The target is the mini-circle protein from Actinomycetes, possibly a single domain of it: MMGIQVQGTAVDVERAALLRTLEEMRGNVRYTVRNLTDEQADQRTTASELCLGGVVKHLARGERHWIRFILDGDPGIDYADPQVLAGHLESMRMQEGETLAGLLAEYGETAQETERVVHGLPDLEVNQKLPSAPWWPEDAWWTARDVLLHLIAETAQHAGHCDIIRETLDGQKTMG

The starting binder is a 112-residue nanobody: EVQLVESGGGLVQAGGSLRLSCVASGISIKGKLMAWYRQPPGNERDWVATILRDSTYYADSVKGRFTVSRDNAKNTLYLQMNSLEPEDTATYYCWDVLDDIWGQGTLVTVSS

Co-folded model of the target and the binder:
Amino acid sequence: MMGIQVQGTAVDVERAALLRTLEEMRGNVRYTVRNLTDEQADQRTTASELCLGGVVKHLARGERHWIRFILDGDPGIDYADPQVLAGHLESMRMQEGETLAGLLAEYGETAQETERVVHGLPDLEVNQKLPSAPWWPEDAWWTARDVLLHLIAETAQHAGHCDIIRETLDGQKTMG
Amino acid sequence: EVQLVESGGGLVQAGGSLRLSCVASGISIKGKLMAWYRQPPGNERDWVATILRDSTYYADSVKGRFTVSRDNAKNTLYLQMNSLEPEDTATYYCWDVLDDIWGQGTLVTVSS
Repeated sequence: MMGIQVQGTAVDVERAALLRTLEEMRGNVRYTVRNLTDEQADQRTTASELCLGGVVKHLARGERHWIRFILDGDPGIDYADPQVLAGHLESMRMQEGETLAGLLAEYGETAQETERVVHGLPDLEVNQKLPSAPWWPEDAWWTARDVLLHLIAETAQHAGHCDIIRETLDGQKTMG
Repeated sequence: EVQLVESGGGLVQAGGSLRLSCVASGISIKGKLMAWYRQPPGNERDWVATILRDSTYYADSVKGRFTVSRDNAKNTLYLQMNSLEPEDTATYYCWDVLDDIWGQGTLVTVSS
């Protein structure tokens, strides 16, 4: 099958830059969790509740959530509901039966889904109203561009968290 | 088992109309990001139209002439093509973007 012609020139360049940058951030995360057992990936090594496996899971599922938000909009989840919040916080820990390899595979599948959706959008201006949440203004809207920028920022931030968690675990460093 | 099957292509005179169908089986297309692409002879696939939920989007070259729509009851995506021009000659494909599923294509030939 012949290649897909990318729409427009300015939008094509922007999509490529955003997707490349996001993939670089994912790469930093993947590098920090290299050569670990599931037990190591589940360890809390700092004052934080975060573990490496939990961060990978959070990033994979958060990215999928935001990409699906571009497509479907607000799912109607009340993030101020304590039950919803408790479930969300639990999702940042490895659960029984989860493996680091399985979570990394899920992250890879999510990354491919993101690539397809972003490539298939008519433009990055398609938008959706943000969910009700205490930290957003009422009637706030995000474009697909806003979502991608958010994903880049969040993935980069958590890559930094992963560096500190990993260094505390066994002294490995991305910058050393 | 999961398939998109295009039909409705054929030979048509310039200025004429055709309606293409893309029937989905094994998946629901309700609300999904779906697109029509076309591949002119000897060229790469070009975007034609996209539907996401109830919103539709079109390439500049087909705006005002083509309409994409969806019939959820028949699980079918349509492309209504009016005022056809010789440059619309291509194989037309439907694409389920999220699931990365393409149909086999249906050939449209527009003669002067």

Both chains are numbered sequentially, with no antibody numbering scheme. On the target, the site takes in two helical stretches, one carrying Arg68, Ile70, Leu71 and Asp72 and the other Arg116 and Gly120. A loop continues through Leu121, Pro122, Asp123 and Val126 into strand residues Asn127 and Gln128. The nanobody initially brings all three CDRs to this surface, while some of its framework residues reach the target's N-terminal Ile4 and Gln7.

Every structure and outcome here is a prediction, with no measured affinity behind it. Each design is compared with the baseline, the best design so far.

## Design 1: positions 52 and 100

Arginine in place of Leu52 (CDR2), with asparagine in place of Asp100 (CDR3), is predicted to impair binding severely. The original side chains rest against the target's Leu71 and Arg116, respectively, whereas the variant cannot be placed reliably. Adding a positive charge and removing a negative one may suit an arginine-bearing site poorly, but the two effects cannot be separated.

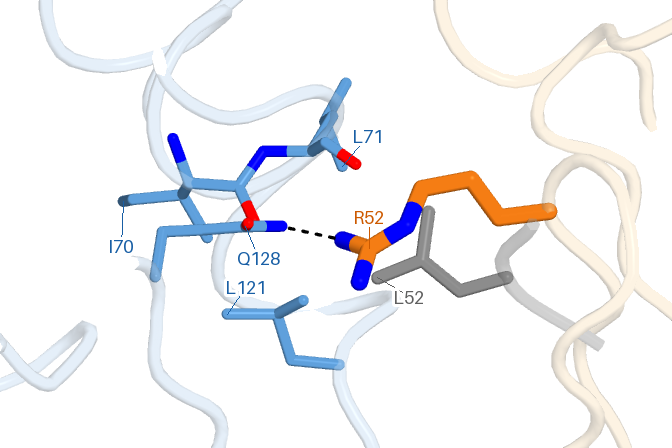
Arginine in place of Leu52, with the old side chain gray, the new one orange, and the target's Ile70, Leu71, Leu121 and Gln128 blue. Only one of the repeated predictions is pictured each time, with dashes for its possible hydrogen bonds; the description keeps to bonds found in a majority of the models.

## Design 2: position 52

With glutamine in place of Leu52 alone, predicted affinity decreases sharply. No convincing binding mode emerges. In this baseline, the leucine's nonpolar contact with the target's Leu71 may be support that an amide cannot replace.

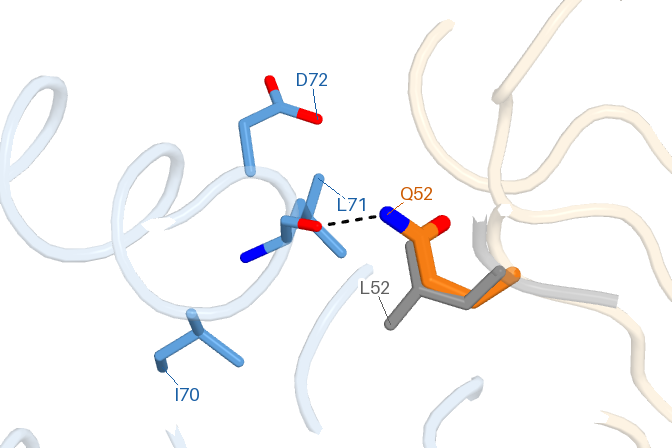
Glutamine in place of Leu52, shown with the target's Ile70, Leu71 and Asp72.

## Design 3: positions 33 and 98

Isoleucine in place of Leu33 (CDR1) and phenylalanine in place of Leu98 (CDR3) give a much poorer predicted binder. Both leucines touch the target's Leu71; the first also meets Leu121, and the second Arg68 and Glu113. The replacements remain hydrophobic, so shape may be the problem, though the uncertain complex implicates neither in particular.

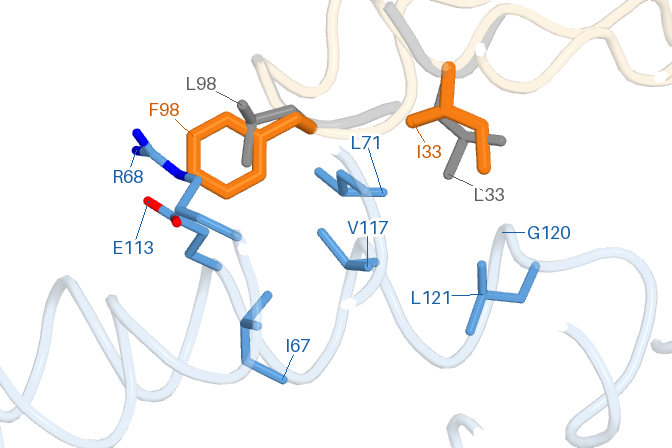
Phenylalanine in place of Leu98 and isoleucine in place of Leu33, laid onto the baseline's pose beside the target's Arg68, Leu71, Glu113 and Leu121.

## Design 4: positions 33 and 50

Serine in place of Leu33, together with tyrosine in place of Thr50 (CDR2), is expected to reduce affinity greatly. The pose becomes unreliable. Serine offers little to cover the target's Leu71 and Leu121, while tyrosine adds a ring where threonine only grazes Gly120 and Pro122. Either could be responsible.

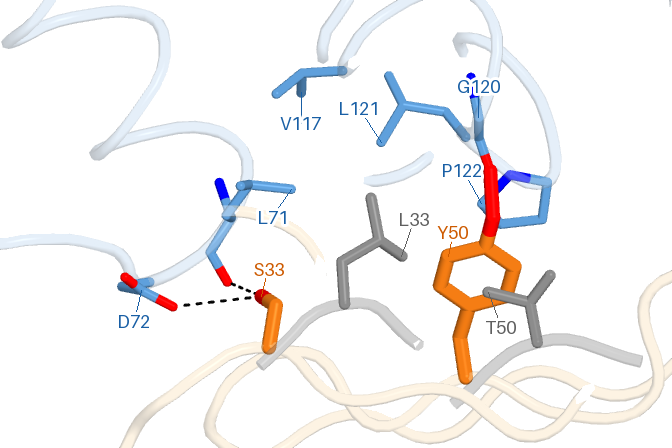
Serine in place of Leu33 and tyrosine in place of Thr50, with the target's Leu71, Gly120, Leu121 and Pro122.

## Design 5: position 95

Tyrosine in place of Trp95 (CDR3) leaves predicted affinity essentially unchanged. Tryptophan lies against the target's Ile4, whereas tyrosine just brushes Arg116. The binder's Trp102 also loses Ile4, and its Val97 loses the target's Gly120, suggesting that these contacts contribute little. The starting design remains the baseline.

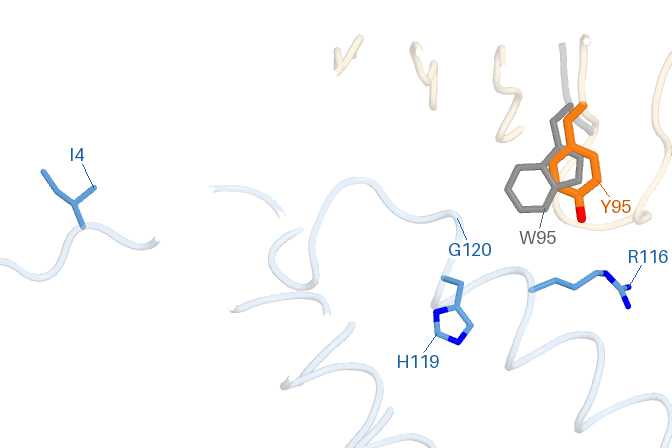
Tyrosine in place of Trp95, with the target's Ile4, Arg116, His119 and Gly120.

## Design 6: position 97

Threonine in place of Val97 (CDR3) is predicted to impair binding. Valine sits against the target's Gly120 and makes a backbone hydrogen bond to Arg116; with threonine, the arrangement is uncertain. The two side chains have nearly the same shape, so exchanging a methyl for a hydroxyl probably puts polarity where carbon is preferred.

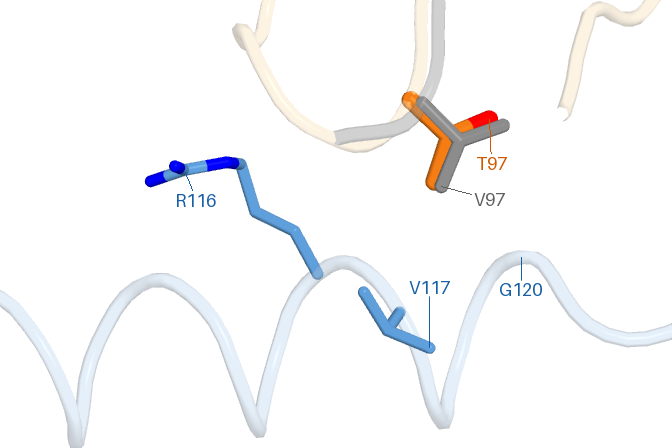
Threonine in place of Val97, beside the target's Arg116, Val117 and Gly120.

## Design 7: position 50

Carrying only tyrosine in place of Thr50, the nanobody is predicted to bind far more weakly. It has no dependable pose, perhaps because the ring cannot fit by the target's Gly120 and Pro122. This substitution alone could account for design 4, leaving the effect of serine at binder position 33 unknown.

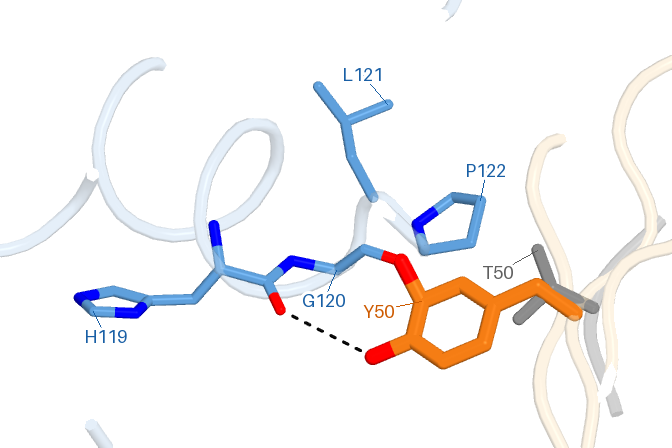
Tyrosine in place of Thr50, with the target's His119, Gly120, Leu121 and Pro122.

## Design 8: position 97

Isoleucine in place of Val97 is predicted to improve binding. It keeps the backbone hydrogen bond to the target's Arg116 and the contact with Gly120, and now also leans against Arg116. The binder's Leu98 gains the target's Val117, while Trp95 releases Ile4. Set beside threonine, this suggests that the position rewards nonpolar surface. Ile97 enters the baseline.

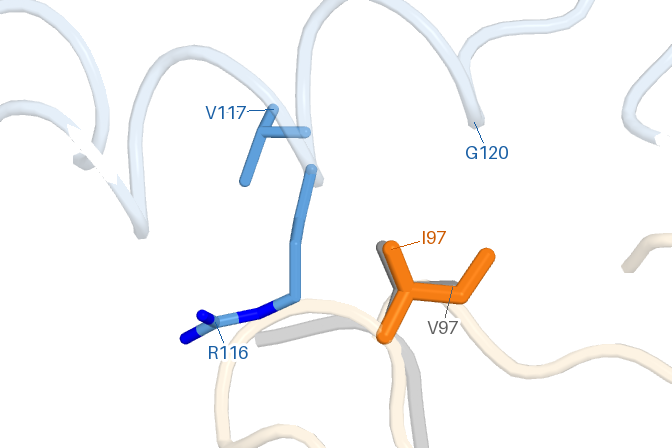
Isoleucine in place of Val97, beside the target's Arg116, Val117 and Gly120.

## Design 9: position 53

Predicted affinity decreases steeply with isoleucine in place of Arg53 (CDR2). Arginine hydrogen-bonds to the backbone of the target's Ile70 and Leu71, which an isoleucine side chain cannot do. Losing that anchor may explain why no clear binding mode survives.

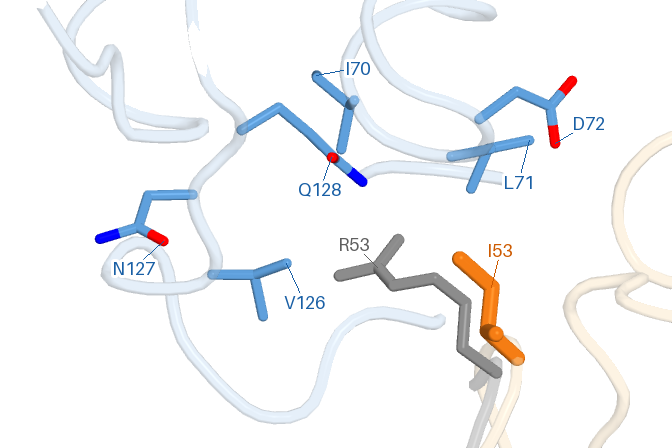
Isoleucine in place of Arg53, with the target's Ile70, Leu71, Asp72 and Asn127.

## Design 10: positions 57 and 98

Tryptophan in place of Tyr57 (CDR2) and arginine in place of Leu98 make a better predicted binder. The larger ring retains the target's Pro122 and reaches Val126. Arginine preserves leucine's contacts with the target's Arg68, Leu71, Glu113, Val117 and Arg116 and adds a salt bridge to Asp72, although it brings like charge near Arg68. The binder's Trp95 also settles against Arg116. Either substitution could supply the gain, and both are carried forward.

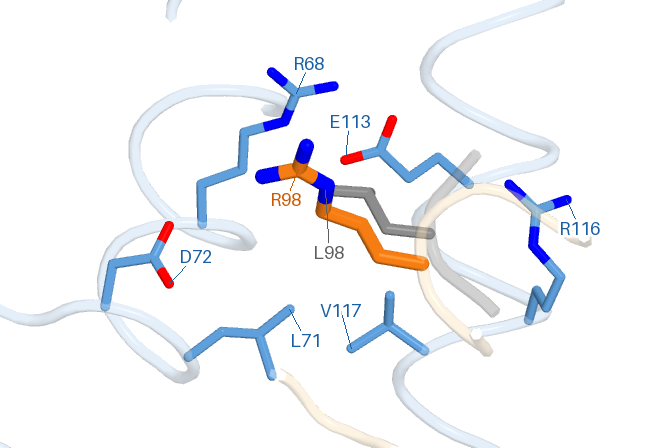
Arginine in place of Leu98, among the target's Arg68, Leu71, Asp72, Glu113, Arg116 and Val117.

## Design 11: positions 53 and 100

Histidine in place of Arg53, combined with tyrosine in place of Asp100, is predicted to impair binding greatly. The complex is poorly defined. Histidine may be too short for arginine's hydrogen bonds to the target's backbone at Ile70, Leu71 and Asn127, and tyrosine removes a negative charge beside Arg116. Their shares of the loss are unknown.

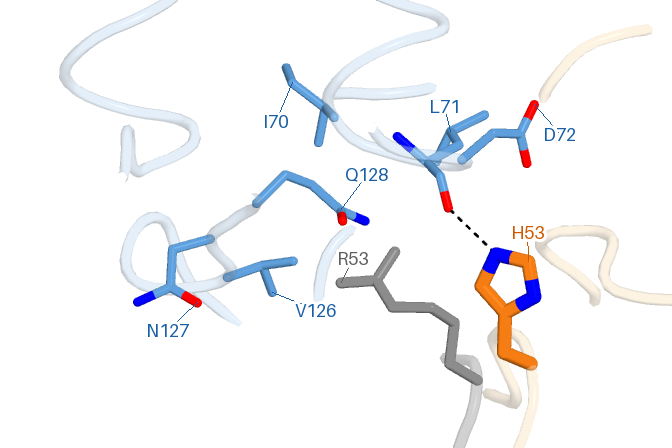
Histidine in place of Arg53, with the target's Ile70, Leu71, Val126 and Asn127.

## Design 12: position 33

Methionine in place of Leu33 is expected to enhance affinity. It keeps the target's Leu71 and Leu121 and extends to Pro122 and Val126, plausibly because a longer, flexible chain can follow this hydrophobic patch. The pose shifts: the binder's Trp47 and Thr50 now meet Pro122, and its Arg53 trades the Leu71 backbone for a hydrogen bond to Gln128. The binder's Leu52 and Ile97 lose their packing against Leu71 and Arg116, respectively. This becomes the baseline.

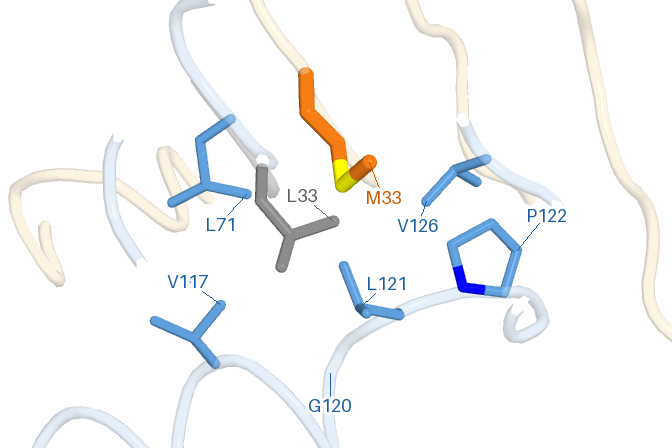
Methionine in place of Leu33, with the target's Leu71, Leu121, Pro122 and Val126.

## Design 13: positions 50 and 98

With methionine in place of Thr50 and isoleucine in place of Arg98, the design is predicted to bind much more weakly. No trustworthy pose results. Methionine might crowd the target's Pro122, as suspected for tyrosine, and isoleucine cannot form the salt bridge to Asp72. Neither is tested alone.

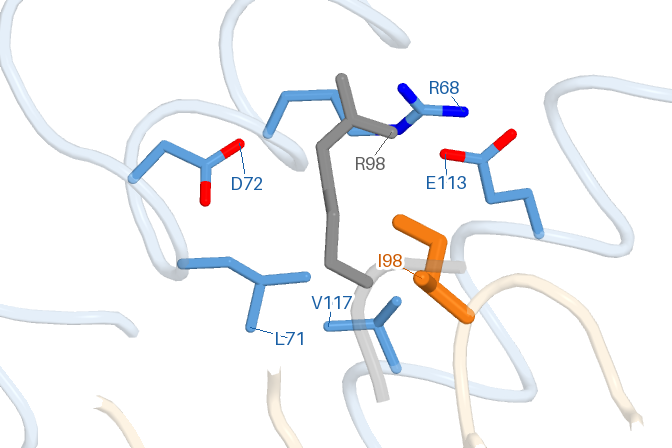
Isoleucine in place of Arg98, with the target's Arg68, Leu71 and Asp72.

## Design 14: position 100

Histidine in place of Asp100 is expected to reduce affinity. In this baseline, aspartate both touches the target's Arg116 and forms a salt bridge with it. Histidine keeps only the touch, and the binder's Arg98 loses its packing against Asp72. Charge pairing seems to matter here, consistent with the earlier designs containing asparagine or tyrosine.

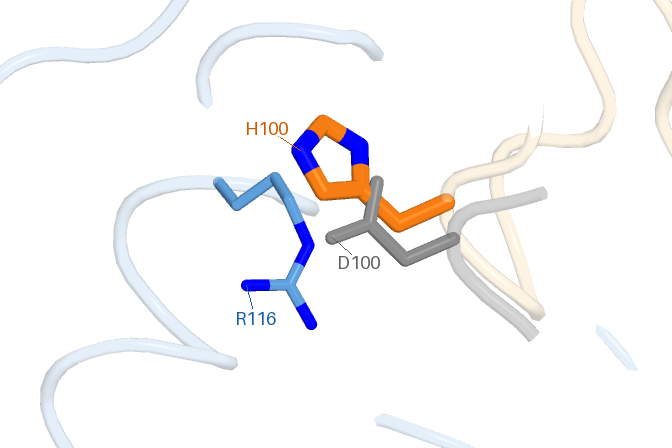
Histidine in place of Asp100, beside the target's Arg116.

## Design 15: position 98

Tryptophan in place of Arg98 yields a poorer predicted binder. The ring spreads over the target's Arg64, Ile67, Arg68 and Leu71, and its backbone hydrogen-bonds to Arg116, but the Asp72 salt bridge is gone. The binder's Lys32 also approaches the like-charged Arg68, and Tyr37 regains Ile4. Broader packing apparently does not repay the electrostatic cost.

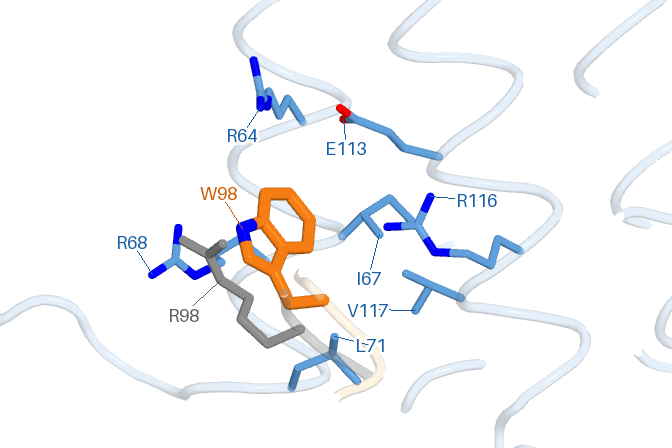
Tryptophan in place of Arg98, among the target's Arg64, Ile67, Arg68, Leu71 and Arg116.

## Design 16: position 57

Predicted affinity decreases markedly with lysine in place of Trp57. Tryptophan covers the target's Pro122 and Val126 and hydrogen-bonds to Asp123. Lysine still touches Pro122 and bonds to its backbone, but loses the other two and sits near the positive Arg15. The pose shifts, drawing the binder's Met33 from Pro122 and Val126 toward Val117 and Gly120, and Trp47 off Pro122. An aromatic face probably helps seat this loop.

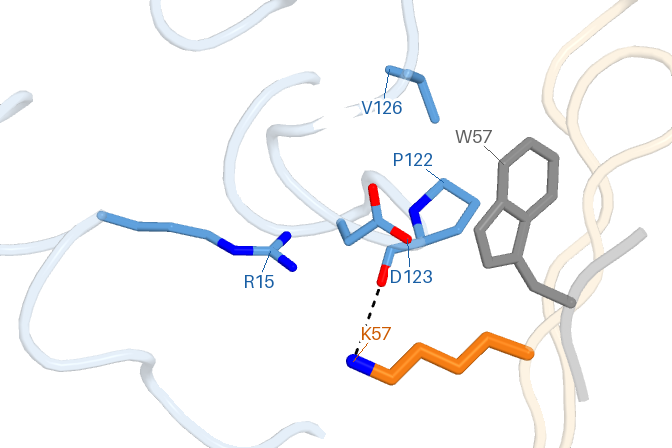
Lysine in place of Trp57, with the target's Arg15, Pro122, Asp123 and Val126.

## Design 17: positions 52 and 95

Glutamine in place of Leu52, paired with tyrosine in place of Trp95, is predicted to improve binding. Leucine by now only skims the target's Leu71 and Val126 to Gln128, whereas glutamine hydrogen-bonds to the backbone of Ile70 and Leu71. Tyrosine exchanges tryptophan's packing on Arg116 and Gly120 for a hydrogen bond to Arg116.

On the starting design, the same glutamine is strongly unfavorable and the tyrosine neutral. The shift accompanying Met33 may have left the binder's Leu52 with little to lose and opened the target's backbone to a new partner. Neither substitution is isolated in this background, and both are kept.

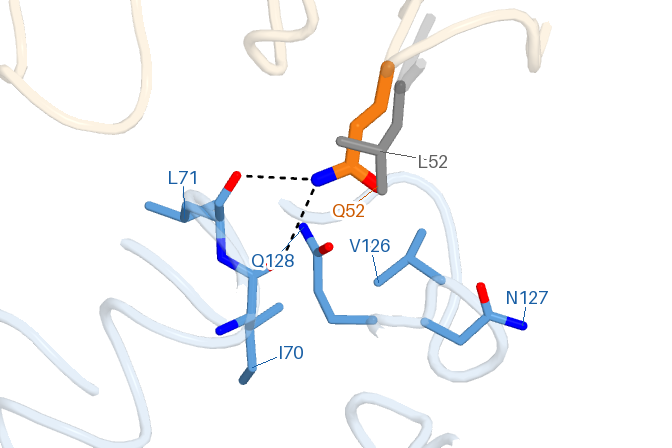
Glutamine in place of Leu52, with the target's Ile70, Leu71, Val126, Asn127 and Gln128.

## The resulting interface

Design 17 is the best overall, a far better predicted binder than the start, with a confidently modelled interface. It carries Met33, Gln52, Trp57, Tyr95, Ile97 and Arg98.

Its sequence is: EVQLVESGGGLVQAGGSLRLSCVASGISIKGKMMAWYRQPPGNERDWVATIQRDSTWYADSVKGRFTVSRDNAKNTLYLQMNSLEPEDTATYYCYDIRDDIWGQGTLVTVSS

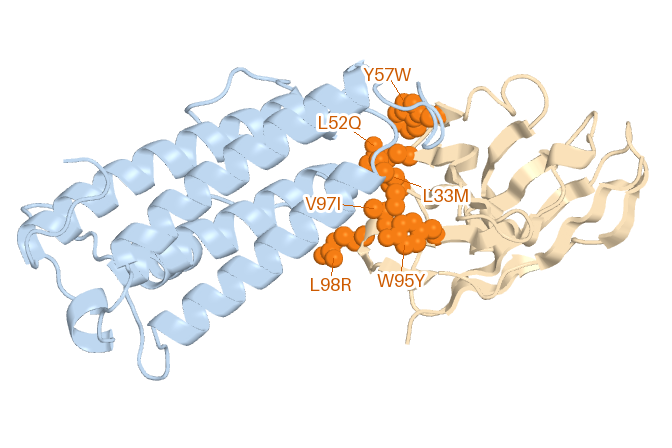
The final complex, with the target pale blue, the binder pale orange and the side chains that differ from the start as orange spheres.

The predictions favor nonpolar cover for the target's Leu71, Leu121, Pro122 and Val126: flexible methionine at binder position 33, isoleucine at 97, and a large aromatic at 57 that also hydrogen-bonds to Asp123. Around this patch they favor complementary charges, with the binder's Arg98 facing Asp72 and its Asp100 facing Arg116. The binder's Arg53 supplies long-reaching hydrogen bonds to Asn127 and Gln128, and its Thr50 stays compact against Pro122. In the final pose, Gln52 bonds to the target's backbone and Tyr95 to Arg116, though their benefit appears only as a pair in that background.

They disfavor bulk at binder position 50, a polar side chain at 97, lysine at 57, removing the arginine at 53, and giving up either salt bridge, even for broader packing.